The starting design was a nanobody modelled against an antibiotic biosynthesis monooxygenase from Pseudomonadota, with all three CDRs and part of its framework touching the target. Structures and binding outcomes alike come from computation, and none were measured. Residues are numbered sequentially along each chain, without an antibody numbering scheme.

Target sequence: MSEQTARMSFISRMTVKSEKEAEFIRLAKALTEKVHAHEPDTLIYQFYRLREPHRFAVVESFTSEQAEHEHQNTEHFKALAPGLVDCLDGPYVREYLDPLEP

Starting nanobody: QVQLVESGGGLVQPGGSLRLSCAASRSISYNDKEGWYRQAPGKERESVASHFLGVIPYYADSVKGRFTISRDNAKNTVYLQMNSLKPEDTAVYYCTTYDQRYGRDSWGQGTQVTVSS

The predicted pose of the binder on its target:
Amino acid sequence: MSEQTARMSFISRMTVKSEKEAEFIRLAKALTEKVHAHEPDTLIYQFYRLREPHRFAVVESFTSEQAEHEHQNTEHFKALAPGLVDCLDGPYVREYLDPLEP
Amino acid sequence: QVQLVESGGGLVQPGGSLRLSCAASRSISYNDKEGWYRQAPGKERESVASHFLGVIPYYADSVKGRFTISRDNAKNTVYLQMNSLKPEDTAVYYCTTYDQRYGRDSWGQGTQVTVSS
Repeated sequence: MSEQTARMSFISRMTVKSEKEAEFIRLAKALTEKVHAHEPDTLIYQFYRLREPHRFAVVESFTSEQAEHEHQNTEHFKALAPGLVDCLDGPYVREYLDPLEP
Repeated sequence: QVQLVESGGGLVQPGGSLRLSCAASRSISYNDKEGWYRQAPGKERESVASHFLGVIPYYADSVKGRFTISRDNAKNTVYLQMNSLKPEDTAVYYCTTYDQRYGRDSWGQGTQVTVSS
């Protein structure tokens, strides 16, 4: 029997400093492109603008908890994520998601 | 649930340094946003420094360049090195983490830092 690994999924909501919004969007798009090109175990990776000013979310889903750890160890994450964090106005809020059956 | 215990607070002169420790009862490498908040008398609790996205240091603008967050996974301990302390840094400092396996925040009881000339 194959070892069972649960998918790891979450949404993170954040506020971005108004003067750094353009930089945040640029970095988010660059990171997303690299993730889609290089991470087959990252099933969903999408940033969204929320309807309130300067508010954003990212939805992420990985085949496993290990896949999420591998995402954090990629060179593109290490190169781009610190700049994204620098754009934030306070802590993000994260909610972990479990899929409904079916 | 994870238990958090802070230590290292005290009285220090302006310009001085302190190092806070937060010991966790179990591994913090699976927790989100482990870090430090503070609350001064009559003020709202505010974020000071945290590890975001599991690994990336985040600092409030008021402490950037003066405070450094770090982690020792073998000891399940998060540290806050506070340099160039100012009177406005006076507060109770709380260690916190979001325990992703239980879906809730955990908080320590706090440690007092007083910066006084």

In CDR2, F52, L53, I56 and Y58 covered a largely nonpolar target surface, made of helix residues F77, A81, P82 and V85 and the loop from L88 to Y92. In CDR1, Y30 lay against target E65 and H69, K33 rested on target Y92, and D32 formed a salt bridge with target R94. CDR3 reached target Y96 through Y98 and Q100, and target E65 through R101. From the framework, S47 touched target P91, D61 paired with target K17, and K64 paired with target D86.

The first variant, F52->L in CDR2, was predicted to bind much more tightly. The phenylalanine had packed against target V85, L88, P91 and Y92, and leucine kept all but L88. Meanwhile, binder Y58 gained contact with target L88 and P91, and binder N31 hydrogen-bonded to target H69. The smaller nonpolar side chain may have let its neighbours settle closer. This variant became the running best.

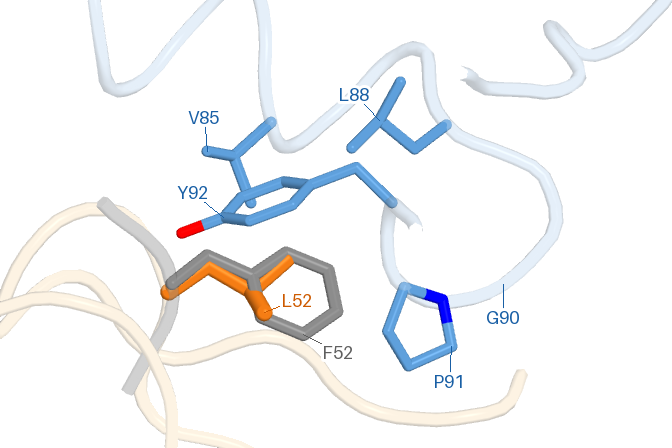
F52->L beside target V85, L88, P91 and Y92, with the old side chain in gray, the new one in orange and target residues in blue. In every panel, a dashed line is a polar contact in that particular model; only those that persist from model to model count as bonds in the text.

With I56->F in CDR2 and Y98->M in CDR3 together, the modelled interface deteriorated sharply. I56 had sat on target A81, P82 and V85, and Y98 on target Y96, but the variant could not be placed on the target with confidence. A ring at 56 may have been too bulky against the helix, though the two swaps could not be separated. Both were dropped.

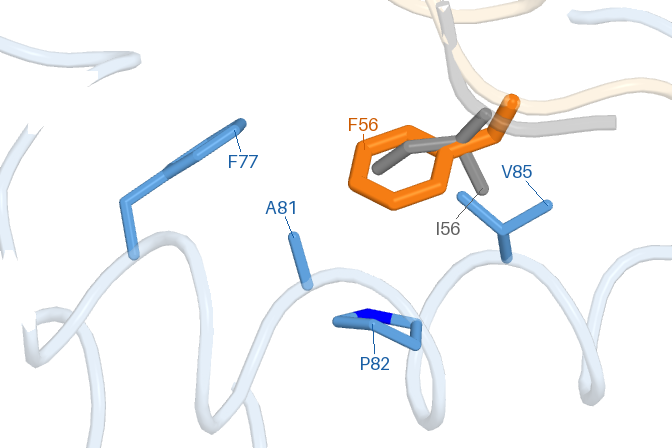
I56->F with target F77, A81, P82 and V85.

Y58->W in CDR2 was predicted to be beneficial. Tryptophan kept the packing on target V85, G90 and P91, gave up packing on L88, and hydrogen-bonded to the backbone of L88 instead of G90. Either ring can cover this loop while offering a hydrogen bond, so the contacts did not clearly explain the gain. W58 was carried forward.

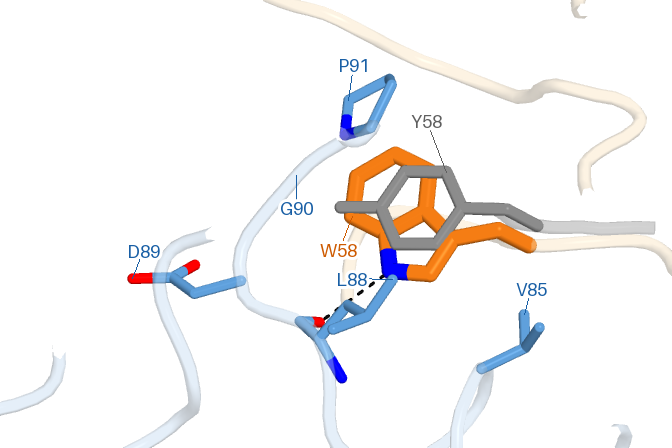
Y58->W with the target's V85 and its loop from L88 to P91.

L52->H was predicted to be strongly deleterious. Histidine still touched target P91 and Y92 and hydrogen-bonded to the Y92 backbone, but it lost V85. Binder K33 and Y98 also came away from target Y92 and Y96, despite new hydrogen bonds from binder Y30 and N31. A polar ring probably suited this nonpolar spot poorly, and L52 stayed.

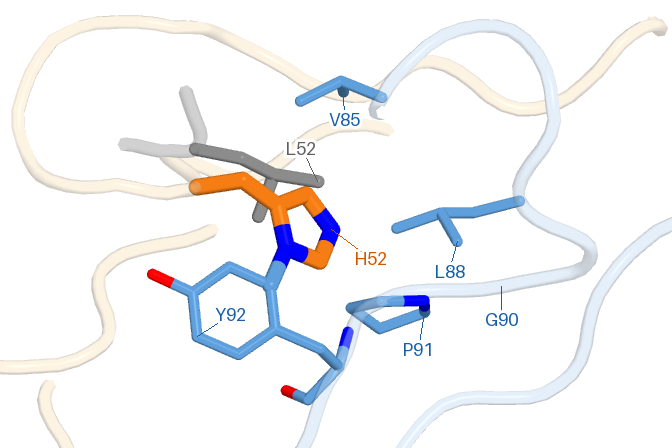
L52->H among target V85, L88, P91 and Y92.

When N31->K in CDR1 was combined with S50->M in CDR2, the modelled interface improved. N31 had no persistent contact in the running best, whereas lysine formed a salt bridge with target E65 and a backbone hydrogen bond to Q72. Methionine packed on target P91, which serine had only grazed. Binder D32 also gained a hydrogen bond to target Y96, while binder Q100 stopped packing there. Either the charge pair or the added nonpolar contact could have helped, and both swaps entered the running best.

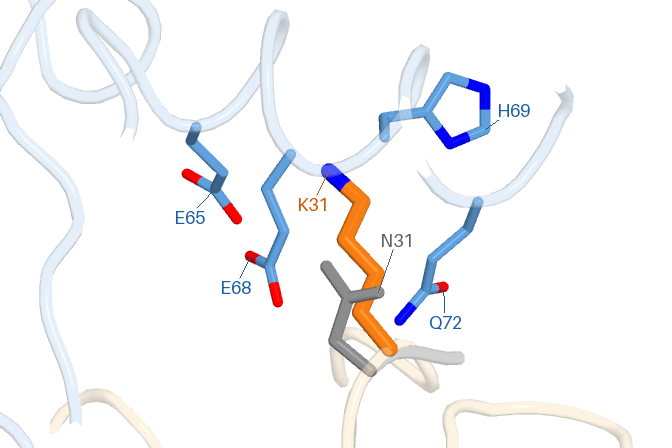
N31->K near target E65, E68, H69 and Q72.

The L52->I variant was predicted to bind more weakly and was set aside. Isoleucine held target V85 and Y92 but lost P91, and CDR1 lost some of its contacts with target Q72 and Y92. The two side chains are equally large and similarly nonpolar, so shape seemed to matter, with isoleucine branching closer to the backbone.

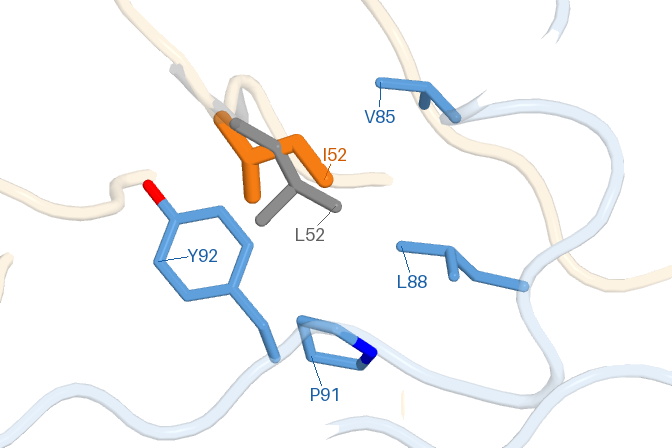
L52->I against target V85, L88, P91 and Y92.

S29->T in CDR1 was predicted to be neutral. Neither residue made lasting contact with the target, so the extra methyl group had little to act on. The backbone hydrogen bond from binder K31 to target Q72 disappeared at no evident cost. S29 was retained.

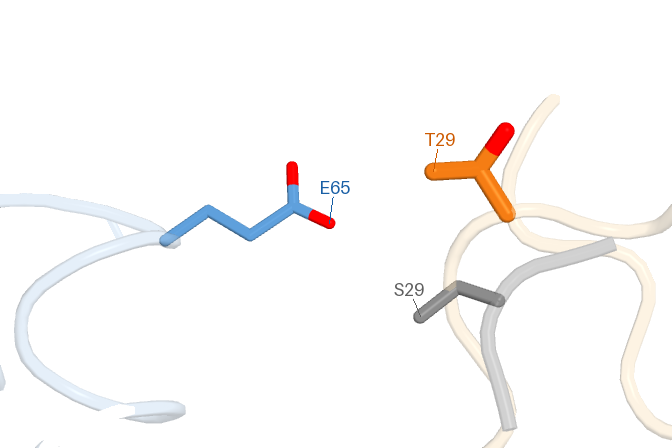
S29->T and target E65.

D32->Y in CDR1 left the modelled interface about as good as before. Aspartate had supplied the salt bridge to target R94 and side-chain hydrogen bonds to Y92 and Y96. Tyrosine gave these up, but packed on target Y92 and R94, bonded to the R94 backbone and kept the backbone bond to Y92. Ring packing apparently made up for the lost charge pair. The running best kept D32.

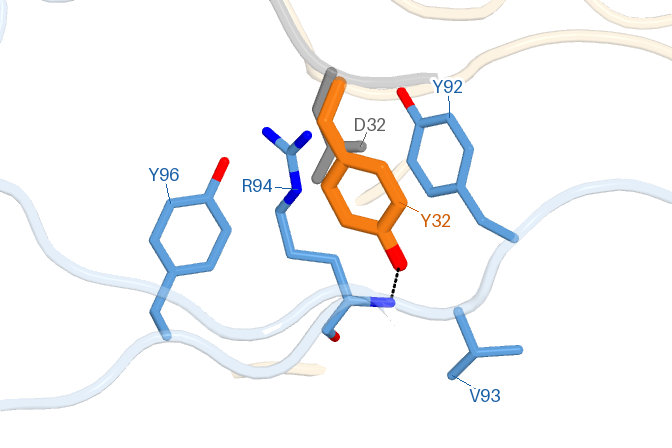
D32->Y alongside target Y92, V93, R94 and Y96.

Y98->H also came out neutral in the prediction and was not adopted. Histidine kept the contact with target Y96 and added one with R94, while binder D32 lost its salt bridge to R94 and a hydrogen bond to target Y92. The gains and losses may have offset each other.

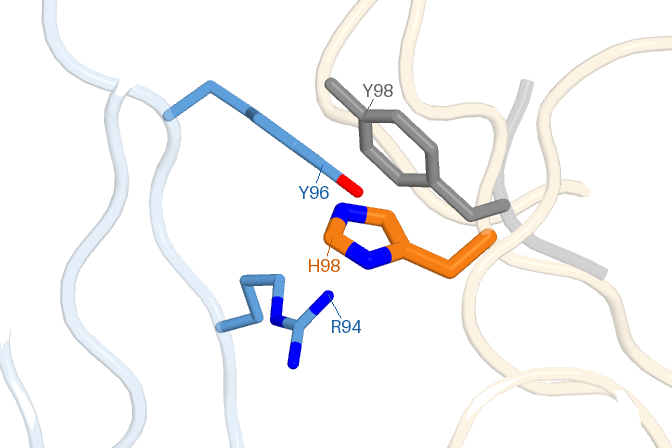
Y98->H next to target R94 and Y96.

L52->H, now in the design carrying K31 and M50, was predicted to bind much more weakly. Of leucine's packing partners, target V85, P91 and Y92, histidine kept only Y92, and neighbouring binder L53 stopped packing on that residue. Similar outcomes in both backgrounds suggested that histidine itself was the poor fit. Leucine remained.

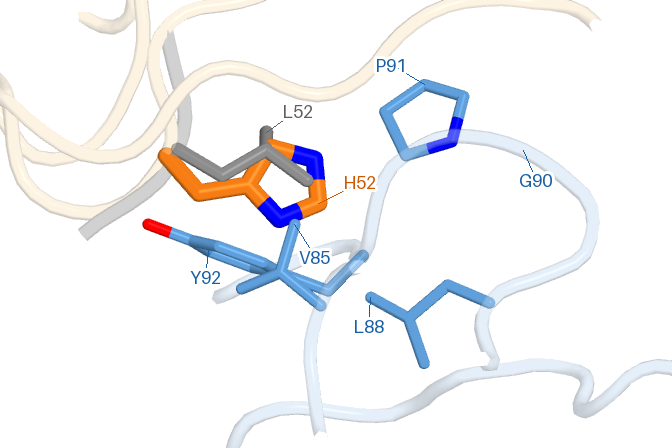
L52->H with target V85, L88, G90, P91 and Y92.

Y98->S made little difference to predicted binding. Serine had no stable target contact, but binder Q100 moved onto target Y96, perhaps standing in for the missing ring. A large side chain at 98 thus seemed dispensable, although the running best kept its tyrosine.

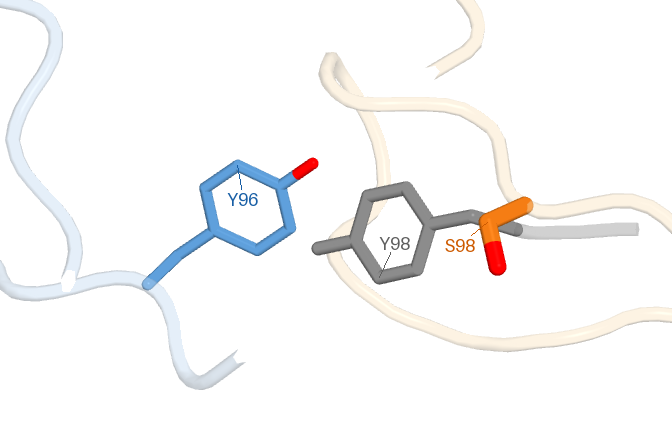
Y98->S and target Y96.

The reversion W58->Y was predicted to be neutral. Tyrosine traded packing on target P91 for L88 and returned the hydrogen bond to the G90 backbone. Tryptophan's earlier advantage did not reappear, so it may have been modest or dependent on the surroundings, which now included binder M50 on target P91. W58 stayed in place.

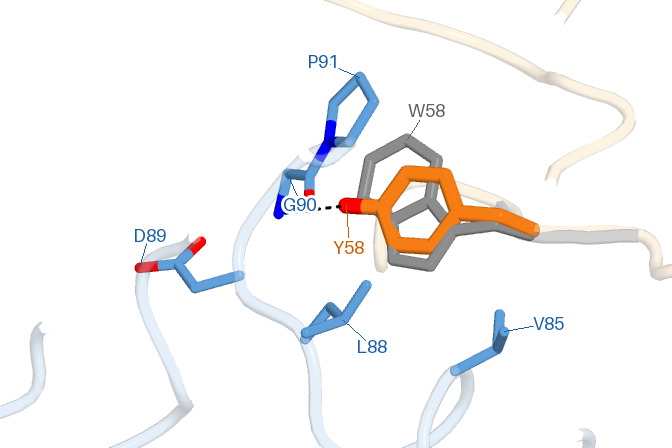
W58->Y over target V85, L88, D89, G90 and P91.

With I56->L, the modelled interface neither improved nor deteriorated appreciably. Leucine covered the same target residues, A81, P82 and V85, suggesting that this stretch of helix accepted either branching pattern. Isoleucine was kept.

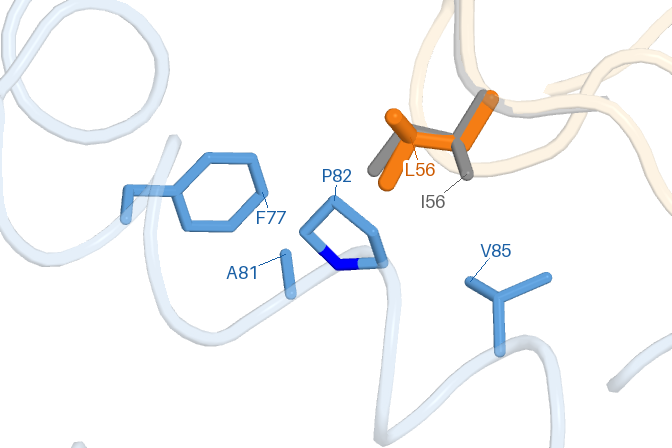
I56->L facing target F77, A81, P82 and V85.

L53->E in CDR2 was predicted to bind about as tightly as the running best. Glutamate preserved leucine's packing on target F77 and Y92 and its backbone bond to Y92. It added a salt bridge to target R94 and a hydrogen bond to Q72, but came near the negatively charged target E60. That repulsion, and the cost of taking a charge out of water, may have cancelled the gains. The swap was not carried forward.

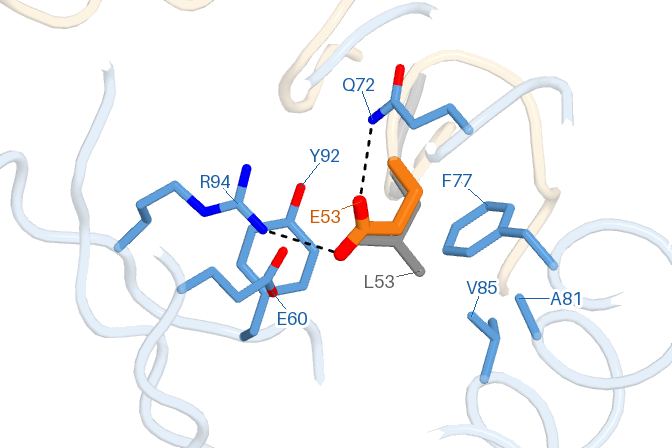
L53->E among target E60, Q72, F77, Y92 and R94.

The pair D32->W and Y98->R was predicted to be deleterious. Tryptophan packed along target Y92, V93 and R94 but lacked aspartate's salt bridge and side-chain hydrogen bonds. Arginine left target Y96 and only brushed R94. Since both positions had tolerated other swaps, tryptophan's bulk or a positive charge near target R94 may have been responsible, but neither was tested alone. Both were discarded.

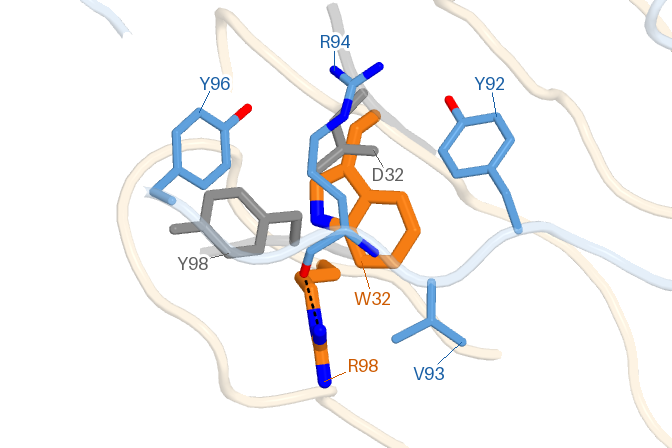
D32->W and Y98->R with target Y92, V93, R94 and Y96.

For Y98->L, predicted binding was essentially unchanged. Leucine packed on target Y96 as tyrosine had, which fitted a position with no particular need for a ring. The running best stayed as it was.

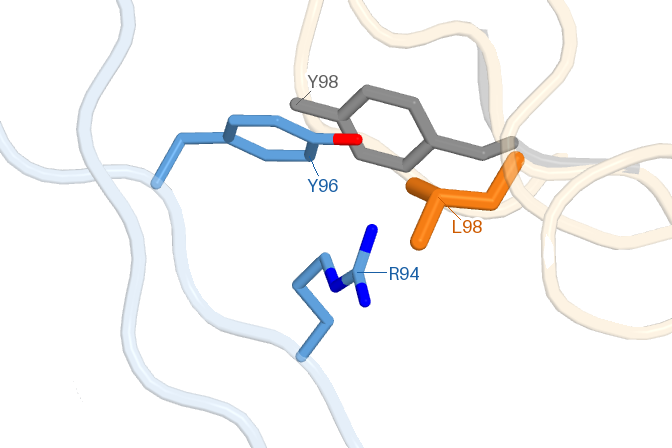
Y98->L beside target R94 and Y96.

The modelled interface deteriorated with L53->S. Serine kept the backbone bond to target Y92 and added one to Q72, but no longer packed on F77 or Y92, although binder I56 picked up F77. Leucine and glutamate had both reached these rings, so side-chain length seemed more important here than strict hydrophobicity. L53 was retained.

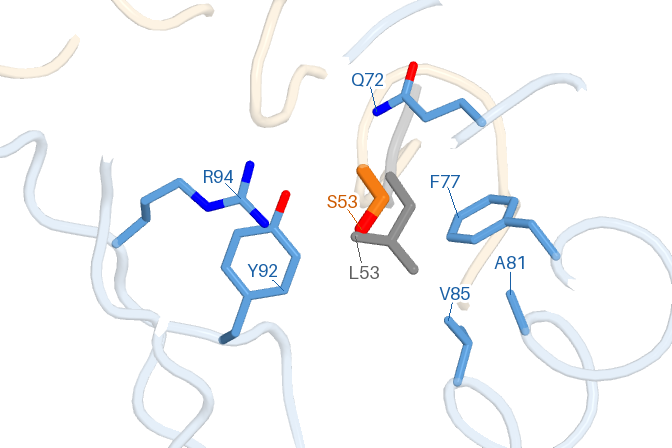
L53->S with target Q72, F77, Y92 and R94.

K31->Y was predicted to be neutral. Tyrosine lost the salt bridge to target E65, packed on H69 and Q72 instead, and kept the backbone bond to Q72. Packing could apparently replace the charge pair on this helix. K31 was kept.

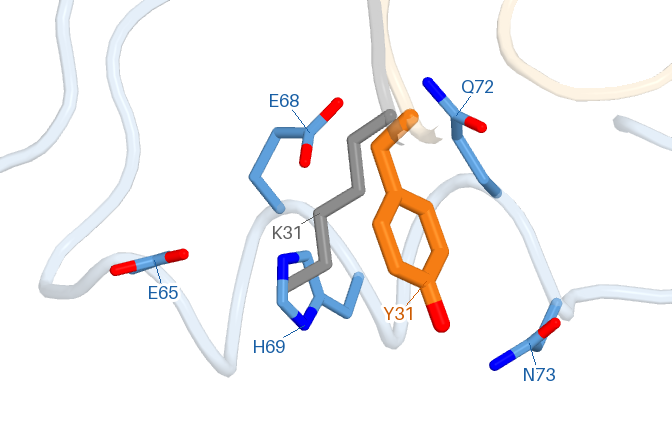
K31->Y near target E65, H69 and Q72.

The best design overall carried N31->K, S50->M, F52->L and Y58->W. It had a confidently modelled interface and was predicted to bind much more tightly than the starting nanobody.

Final nanobody: QVQLVESGGGLVQPGGSLRLSCAASRSISYKDKEGWYRQAPGKERESVAMHLLGVIPWYADSVKGRFTISRDNAKNTVYLQMNSLKPEDTAVYYCTTYDQRYGRDSWGQGTQVTVSS

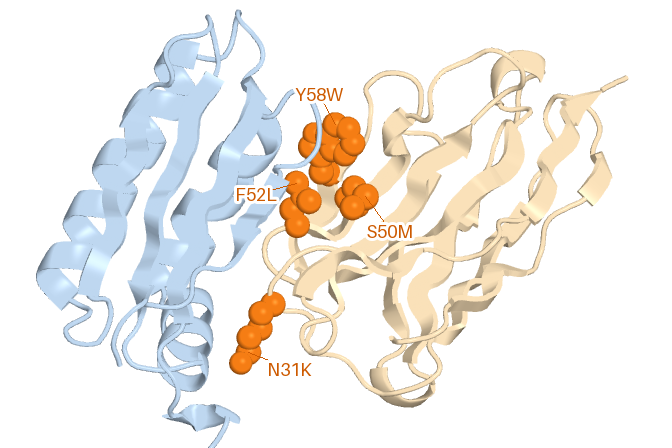
The whole final complex, with the target in pale blue, the binder in pale orange and the side chains that differ from the start as orange spheres.

For this target, the predictions favor CDR2 packing closely over F77, V85, P91 and Y92. Binder position 52 was the most selective, preferring leucine to phenylalanine, isoleucine and especially histidine. Position 53 needed enough length to reach target F77 and Y92, as leucine or glutamate had. Isoleucine or leucine served at 56, and 58 suited an aromatic hydrogen-bond donor, with tryptophan ahead of tyrosine in only one background. Methionine at 50, over target P91, was favored together with lysine at 31, though their separate contributions stayed unknown.

Outside CDR2, the predictions were more permissive. Lysine or tyrosine served at 31, aspartate or tyrosine at 32, serine or threonine at 29, and tyrosine, histidine, leucine or serine at 98. They argue against a polar ring at 52, a very short side chain at 53, and the combinations of F56 with M98 and W32 with R98.